# A minibinder on the helical face of a phasin

The surface covered by the binder was a largely nonpolar face formed by helices of a phasin family protein from Pseudomonadota, edged with polar and charged side chains. The 90-residue minibinder met it mainly through its own helices 1 and 4. All structures and outcomes here came from prediction, and none from experiment.

Target sequence: MTEQPFDHLKDQFKDQTEKFLGPTRELNKLTLSKLEQLASMQLASLRDYTEMNMRQLRAATDISGPQDLQDFFAKQQDFLKTVGEKLAGDAQAMASIGREFAEEAQKIATKGMPNT

Starting binder: SAMERFAAAAQRVKELVANPEKMGKLSPDELFDVGNDLQDAYEDAVAEAEDDDDEEDAFVLAILAQKGPAVQQLTNFFRRLAAIKEEADA

Modelled complex:
């Protein structure tokens, strides 16, 4: 009969372990998904950066210098628009990855709570 | 967060470089501030990523480092444009 309290303790320990391991496994999957996104962004960023630098170097061989404000801006407009779009998009994507991780991690942490 | 401020500063830069009429309405001081605000927000995002030792923050820091030259090019563009406009407005 003493094994029945011990068996009950084993069941409580197993239940507690499964409750902990379930959300932990989900958090690990979310973390790996975020790491994959960031690694993919890092590779794409390296490619885009290299292409933008090569375009800037080629354009620099043609620039003798700004002569007035509008001439200077016109020569740089397409390049700077491309750089600005890439920078803004990448920064937004990084911020969104952070927000999505925090939101999904909170949902995982609250999993198993009673319905309100 | 510093990353959200960086995204907002980058979005403002994107809008300005896409809209030369809007840039033309900015004073030299305002143009200088656009460039400095972008640079400062970038440096704050880097500093926030450096304060954490997690592997996720190492990837964030590596991606931010790859953006450094683009940030510098845009910052320098606004600084140079401010200087040109200050001379023209004199």
């Amino acid at each position: 009969m003493t094994e029945q309290p011990f068996d009950h303790l084993k069941d409580q320990f197993k239940d507690q372990t499964e409750k902990f391991l379930g959300p932990t496994r989900e958090l690990n999957k979310l973390t790996l998904s975020k790491l994959e996104q960031l690694a993919s962004m890092q590779l794409a960023s390296l490619r885009d950066y290299t292409e933008m630098n090569m375009r800037q170097l080629r354009a620099a061989t043609d620039i003798s210098g700004p002569q007035d404000l509008q001439d200077f801006f016109a020569k740089q407009q397409d390049f700077l628009k491309t750089v600005g779009e890439k920078l803004a998009g990448d920064a937004q994507a990084m911020a969104s990855i952070g927000r999505e991780f925090a939101e999904e991690a909170q949902k995982i942490a609250t999993k198993g709570m009673p319905n309100t | 967060s510093a990353m959200e401020r960086f995204a907002a500063a980058a979005q403002r830069v994107k809008e300005l470089v896409a809209n030369p009429e809007k840039m033309g309405k900015l004073s030299p001081d305002e143009l200088f501030d656009v460039g400095n605000d972008l640079q400062d927000a970038y440096e704050d995002a880097v500093a926030e990523a450096e304060d954490d030792d997690d592997e996720e923050d190492a990837f964030v820091l590596a991606i931010l480092a790859q953006k450094g030259p683009a940030v510098q090019q845009l910052t320098n563009f606004f600084r140079r444009l401010a200087a040109i406009k200050e001379e023209a407005d004199a």

Each mutant was built from, and compared with, the best design so far, called the reference.

## Helix 1 and the far end of helix 4

With arginine in place of the binder's Glu4, the first mutant matched the reference in silico and was not kept. Glu4 had formed a salt bridge with target Arg99, whereas arginine only grazed target Ala95. The bridge therefore appeared dispensable.

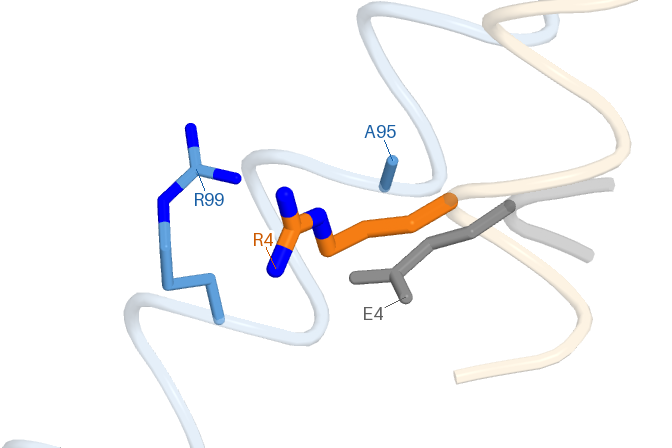
Arginine in place of Glu4 near target Ala95 and Arg99, with the old side chain gray, the new one orange and target residues blue. Throughout, dashed lines are the polar contacts of just the one model drawn; the discussion ignores those that don't recur across predictions.

Lysine in place of Glu4 underperformed in silico, and no reliable binding mode emerged. Repulsion from target Arg99 was conceivable, but arginine carried the same charge harmlessly, so the contacts left the difference unexplained.

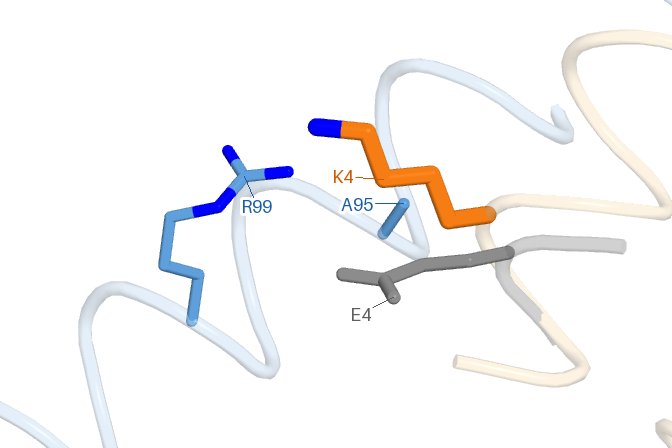
Lysine in place of Glu4, with target Ala95 and Arg99.

Tryptophan in place of Ala10, together with phenylalanine in place of Glu55, underperformed by a wide margin, leaving the complex uncertain. Ala10 had rested against target Leu87 and Ala88, while Glu55 had only brushed target Leu35. Crowding by tryptophan was plausible, though neither swap was tested alone.

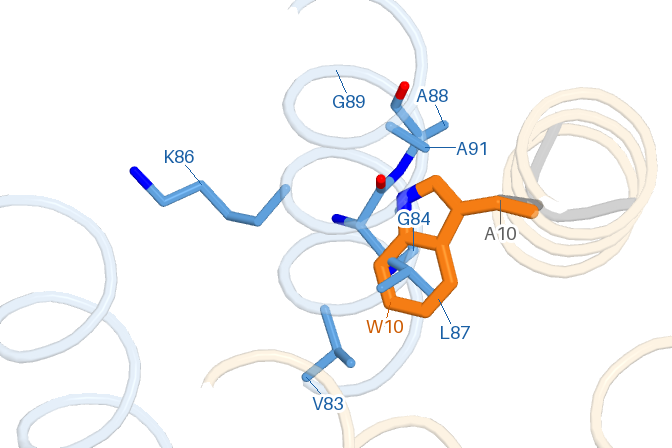
Tryptophan in place of Ala10, overlaid on the earlier pose, near target Leu87, Ala88 and Ala91.

Tyrosine in place of Leu74 also underperformed. Leucine had made a nonpolar contact with target Val83, and the mutant could not be positioned confidently. A rigid ring ending in a hydroxyl may have suited that space poorly.

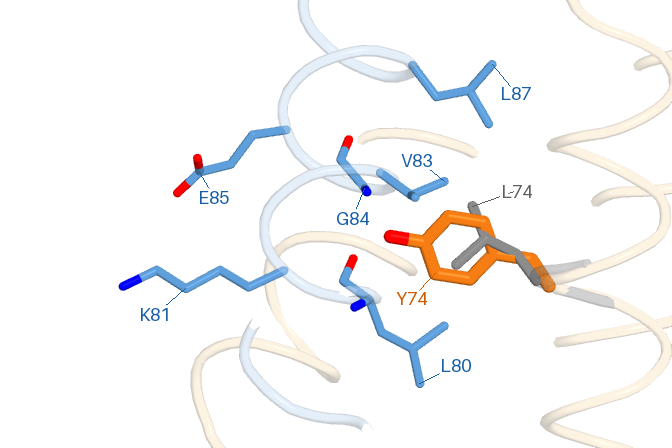
Tyrosine in place of Leu74, overlaid on the earlier pose, near target Leu80, Val83 and Leu87.

The mutant with glutamate in place of Val17 underperformed and lacked a dependable pose. Valine had lain against target Leu80, where a carboxylate would probably lose water without gaining a partner.

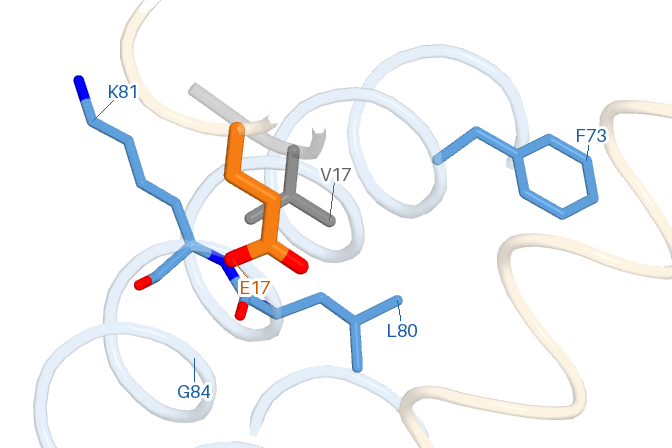
Glutamate in place of Val17, with target Phe73, Leu80, Lys81 and Gly84.

Tyrosine in place of Ala7 underperformed severely in silico. Alanine had sat against target Ala91 and Gln92, and the mutant's placement was unresolved. The helices probably approached too closely here to admit an aromatic ring.

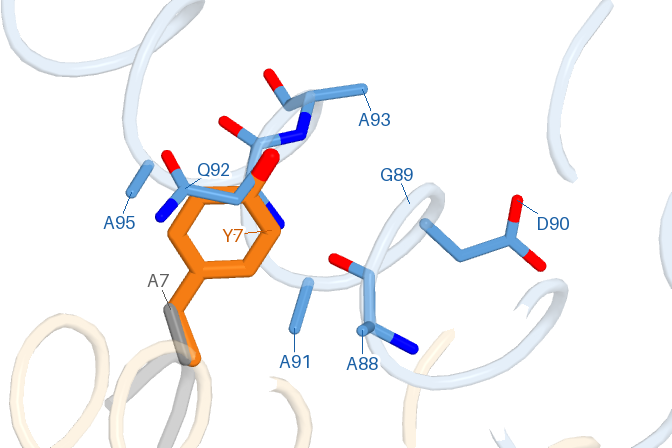
Tyrosine in place of Ala7, overlaid on the earlier pose, near target Ala91 and Gln92.

## Along helix 4 and its neighbors on helix 1

Isoleucine in place of both Met3 and Val60 performed on a par with the reference, which was retained. Ile3 still met target Met94 and Ala95, and Ile60 still met target Leu38. Both sites evidently tolerated a similar nonpolar side chain.

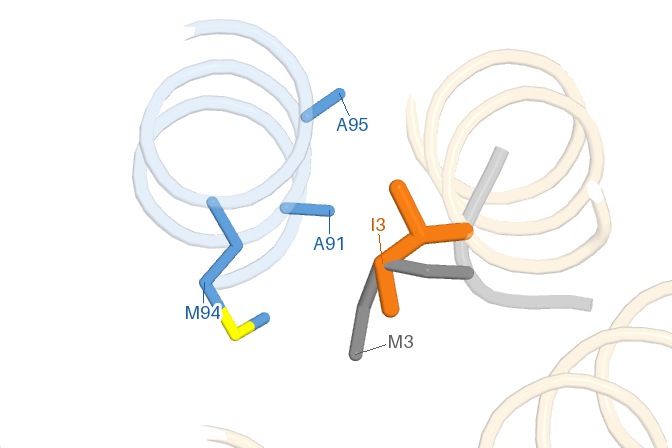
Isoleucine in place of Met3, with target Ala91, Met94 and Ala95.

Asparagine in place of Ala10, combined with serine in place of Gln73, underperformed heavily and yielded no trustworthy complex. The first swap put an amide where alanine had met target Leu87 and Ala88. The second shortened a side chain that had hydrogen-bonded to target Asn53 and touched target Gln56. Either could have been responsible.

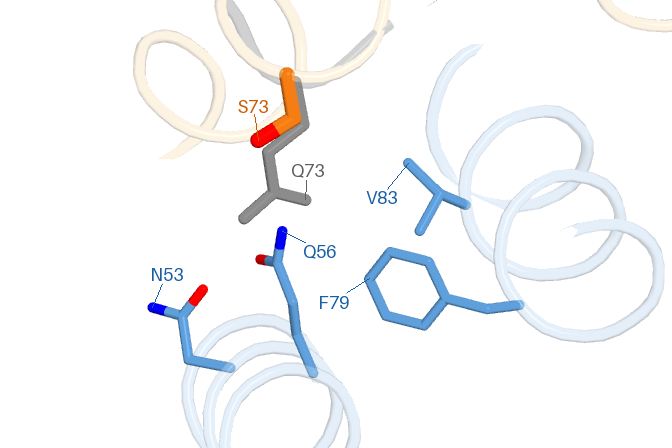
Serine in place of Gln73, overlaid on the earlier pose, near target Asn53, Gln56 and Phe79.

Asparagine in place of Glu56 outperformed the starting design in silico and became the reference. Both residues lay against target Leu35, and binder Leu74 additionally reached target Leu87. Removing a charge beside a nonpolar surface may have helped, although the contacts changed little.

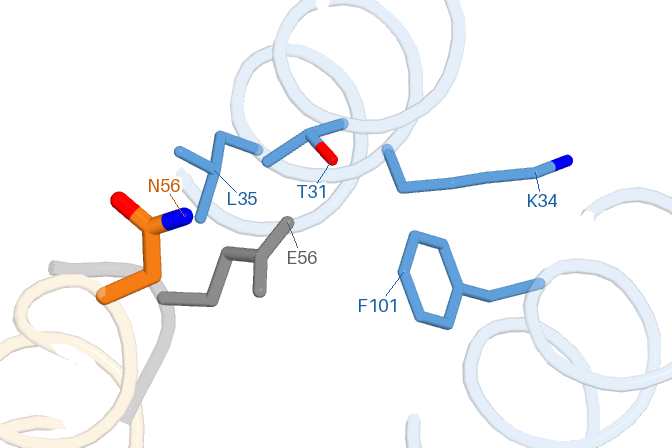
Asparagine in place of Glu56, with target Thr31, Lys34, Leu35 and Phe101.

Isoleucine in place of Gln66 underperformed this new reference, with an uncertain binding mode. Glutamine had hydrogen-bonded to target Gln42 while touching target Leu46. Isoleucine could offer a nonpolar surface but no such bond, a likely reason for the decline.

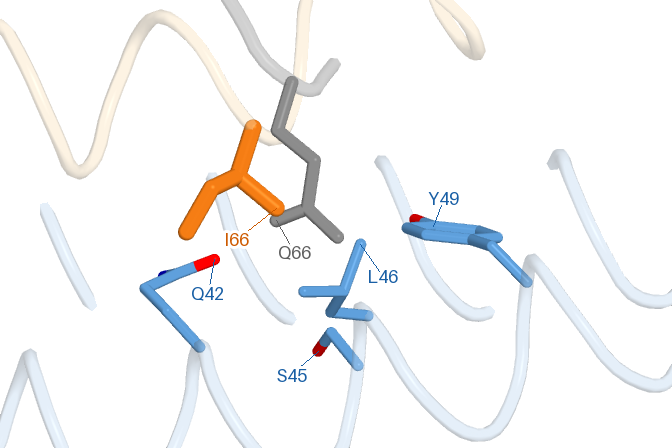
Isoleucine in place of Gln66, with target Gln42, Ser45, Leu46 and Tyr49.

With phenylalanine in place of Asn56, the mutant outperformed the reference by a large margin and replaced it. Asparagine had met only target Leu35, whereas the ring nestled among target Lys34, Leu38, Ile97, Gly98 and Phe101. Binder Ile63 also gained contact with target Met41. The ring apparently filled a hydrophobic pocket between target helices that the polar residues had left open.

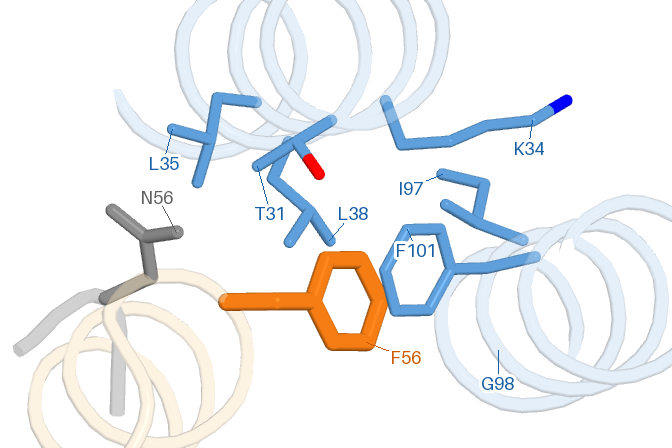
Phenylalanine in place of Asn56, with target Lys34, Leu35, Leu38, Ile97, Gly98 and Phe101.

Serine in place of Leu74 underperformed badly. In this reference, leucine covered target Val83, Gly84 and Leu87, but serine merely skimmed Leu80 and Val83. Binder Phe56 also lost target Ile97 and Gly98, despite some new contacts along helix 1. Taken with the tyrosine result, this suggested a need for a medium-sized aliphatic residue.

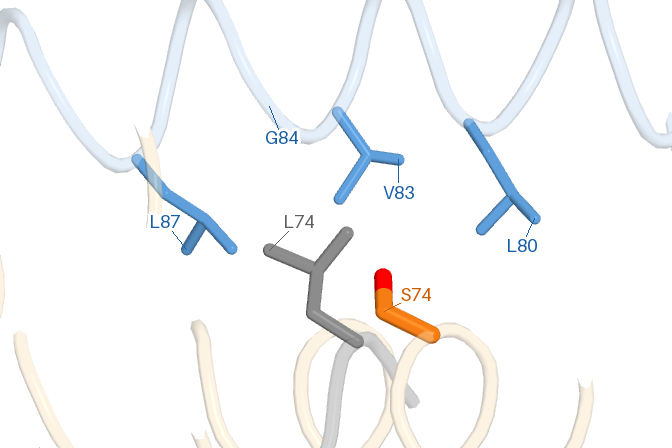
Serine in place of Leu74, with target Leu80, Val83, Gly84 and Leu87.

Methionine in place of Ala18, with alanine in place of Phe56, underperformed greatly in silico. Methionine made fuller contact with target Lys81, but Ala56 gave up the ring's contacts and scarcely reached target Leu35. The emptied pocket was the likelier cause, given the earlier gain from phenylalanine alone.

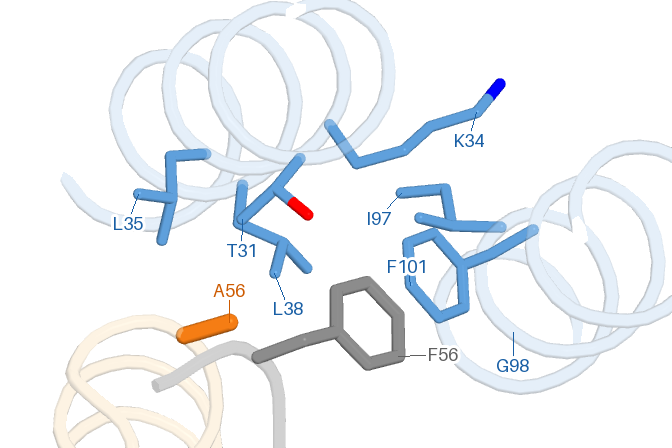
Alanine in place of Phe56, with target Leu35, Leu38, Ile97 and Phe101.

## The start of helix 1

Threonine in place of Met3 and lysine in place of Glu4 together underperformed by far. Threonine remained against target Met94 and Ala95, while lysine lost the bridge to target Arg99 and found no lasting partner. Lysine had already been unfavorable alone, but threonine's share could not be separated.

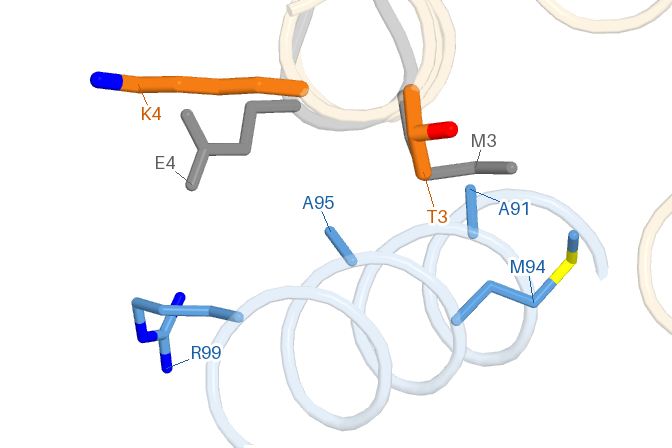
Threonine in place of Met3 and lysine in place of Glu4, with target Ala91, Met94, Ala95 and Arg99.

## The middle of the face and its rim

Phenylalanine in place of Val71 underperformed sharply. Valine had fitted against target Leu87, which the larger ring hardly reached, and a new hydrogen bond from binder Lys67 to target Gln42 did not compensate. Shape seemed to matter more here than added hydrophobic bulk.

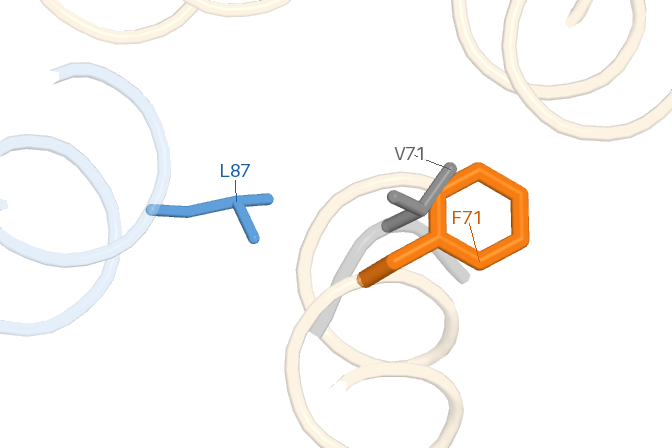
Phenylalanine in place of Val71, with target Leu87.

The mutant carrying leucine in place of Gln73 underperformed in silico. Glutamine in this reference lay against target Phe79; leucine kept that contact and added target Gln56 and Val83, while binder Leu74 lost target Gly84. The broader contact brought no benefit, and the contacts gave no clear explanation.

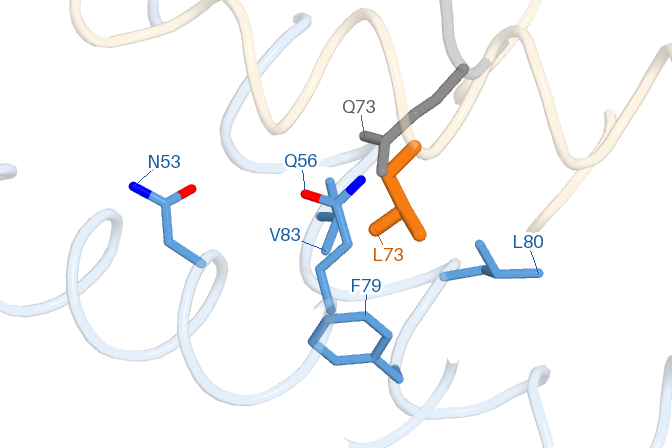
Leucine in place of Gln73, with target Gln56, Phe79 and Val83.

Leucine in place of Val17, together with asparagine in place of Ile63, outperformed the reference and was carried forward. Leu17 stayed against target Lys81 but lost valine's backbone hydrogen bond to target Gln77. Asn63 gave up target Met41, kept Gln42 and Met94, and hydrogen-bonded to the backbone of Leu38. Nearby, binder Gln66 gained a bond to the backbone of target Gln42, and binder Phe56 reached target Leu35. These bonds may have steadied helix 4, but neither swap could be credited alone.

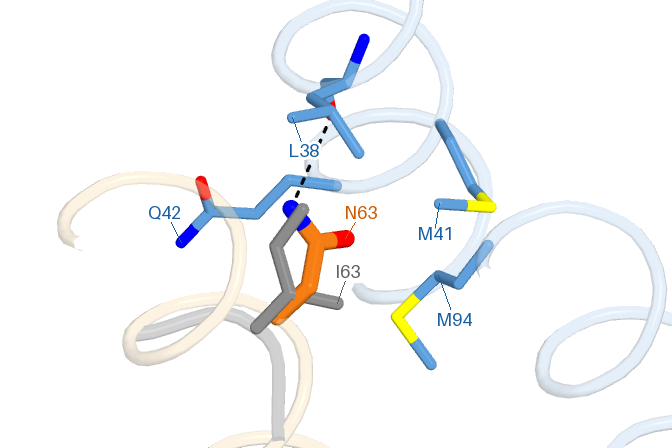
Asparagine in place of Ile63, with target Leu38, Met41, Gln42 and Met94.

Isoleucine in place of Ala18 ran level with the reference in silico and was not adopted. It leaned on target Lys81, which alanine had only grazed, but extra contact at this rim seemed to add little.

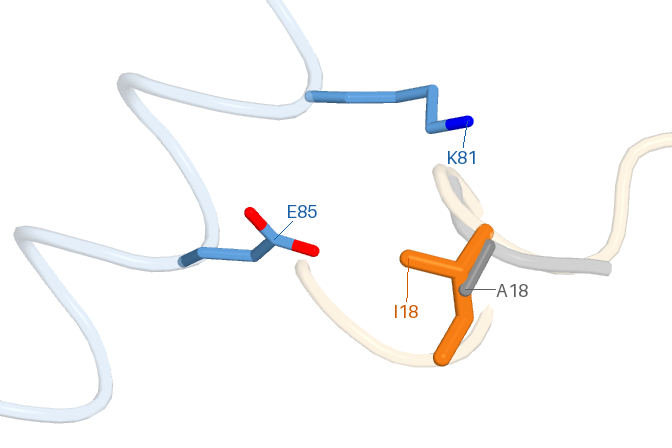
Isoleucine in place of Ala18, with target Lys81 and Glu85.

## What the target favored

The best design carried leucine in place of Val17, phenylalanine in place of Glu56 and asparagine in place of Ile63. It far outperformed the starting binder in silico, with a confidently predicted interface.

Final binder: SAMERFAAAAQRVKELLANPEKMGKLSPDELFDVGNDLQDAYEDAVAEAEDDDDEFDAFVLANLAQKGPAVQQLTNFFRRLAAIKEEADA

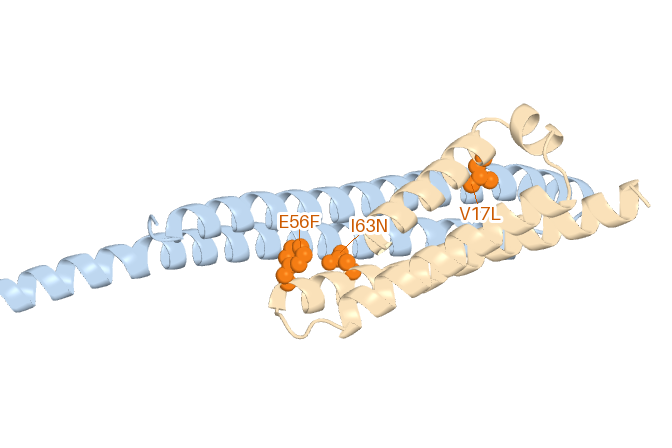
The final complex, with the target pale blue, the binder pale orange and side chains differing from the start as orange spheres.

Above all, the predictions favored an aromatic ring at binder position 56, among target Leu38, Ile97 and Phe101. Around target Leu87 they favored modest aliphatic residues, namely Val71 and Leu74. Helix 1 fared best with small residues at positions 7 and 10 and nonpolar ones at 3 and 17, although positions 3 and 10 were only changed in combination.

The preferred polar residues were Gln66, bonding to target Gln42, and Gln73, with Asn63 supported only alongside Leu17. Binder Phe59 against target Leu35 and Leu38, and the salt bridge from binder Lys67 to target Asp90, were present in both the starting and final models but were never varied.

The predictions argued against aromatic rings at binder positions 7, 71 and 74, lysine at 4 and glutamate at 17. They also disfavored shrinking Phe56 or Leu74, and trading the glutamines at 66 and 73 for aliphatic residues.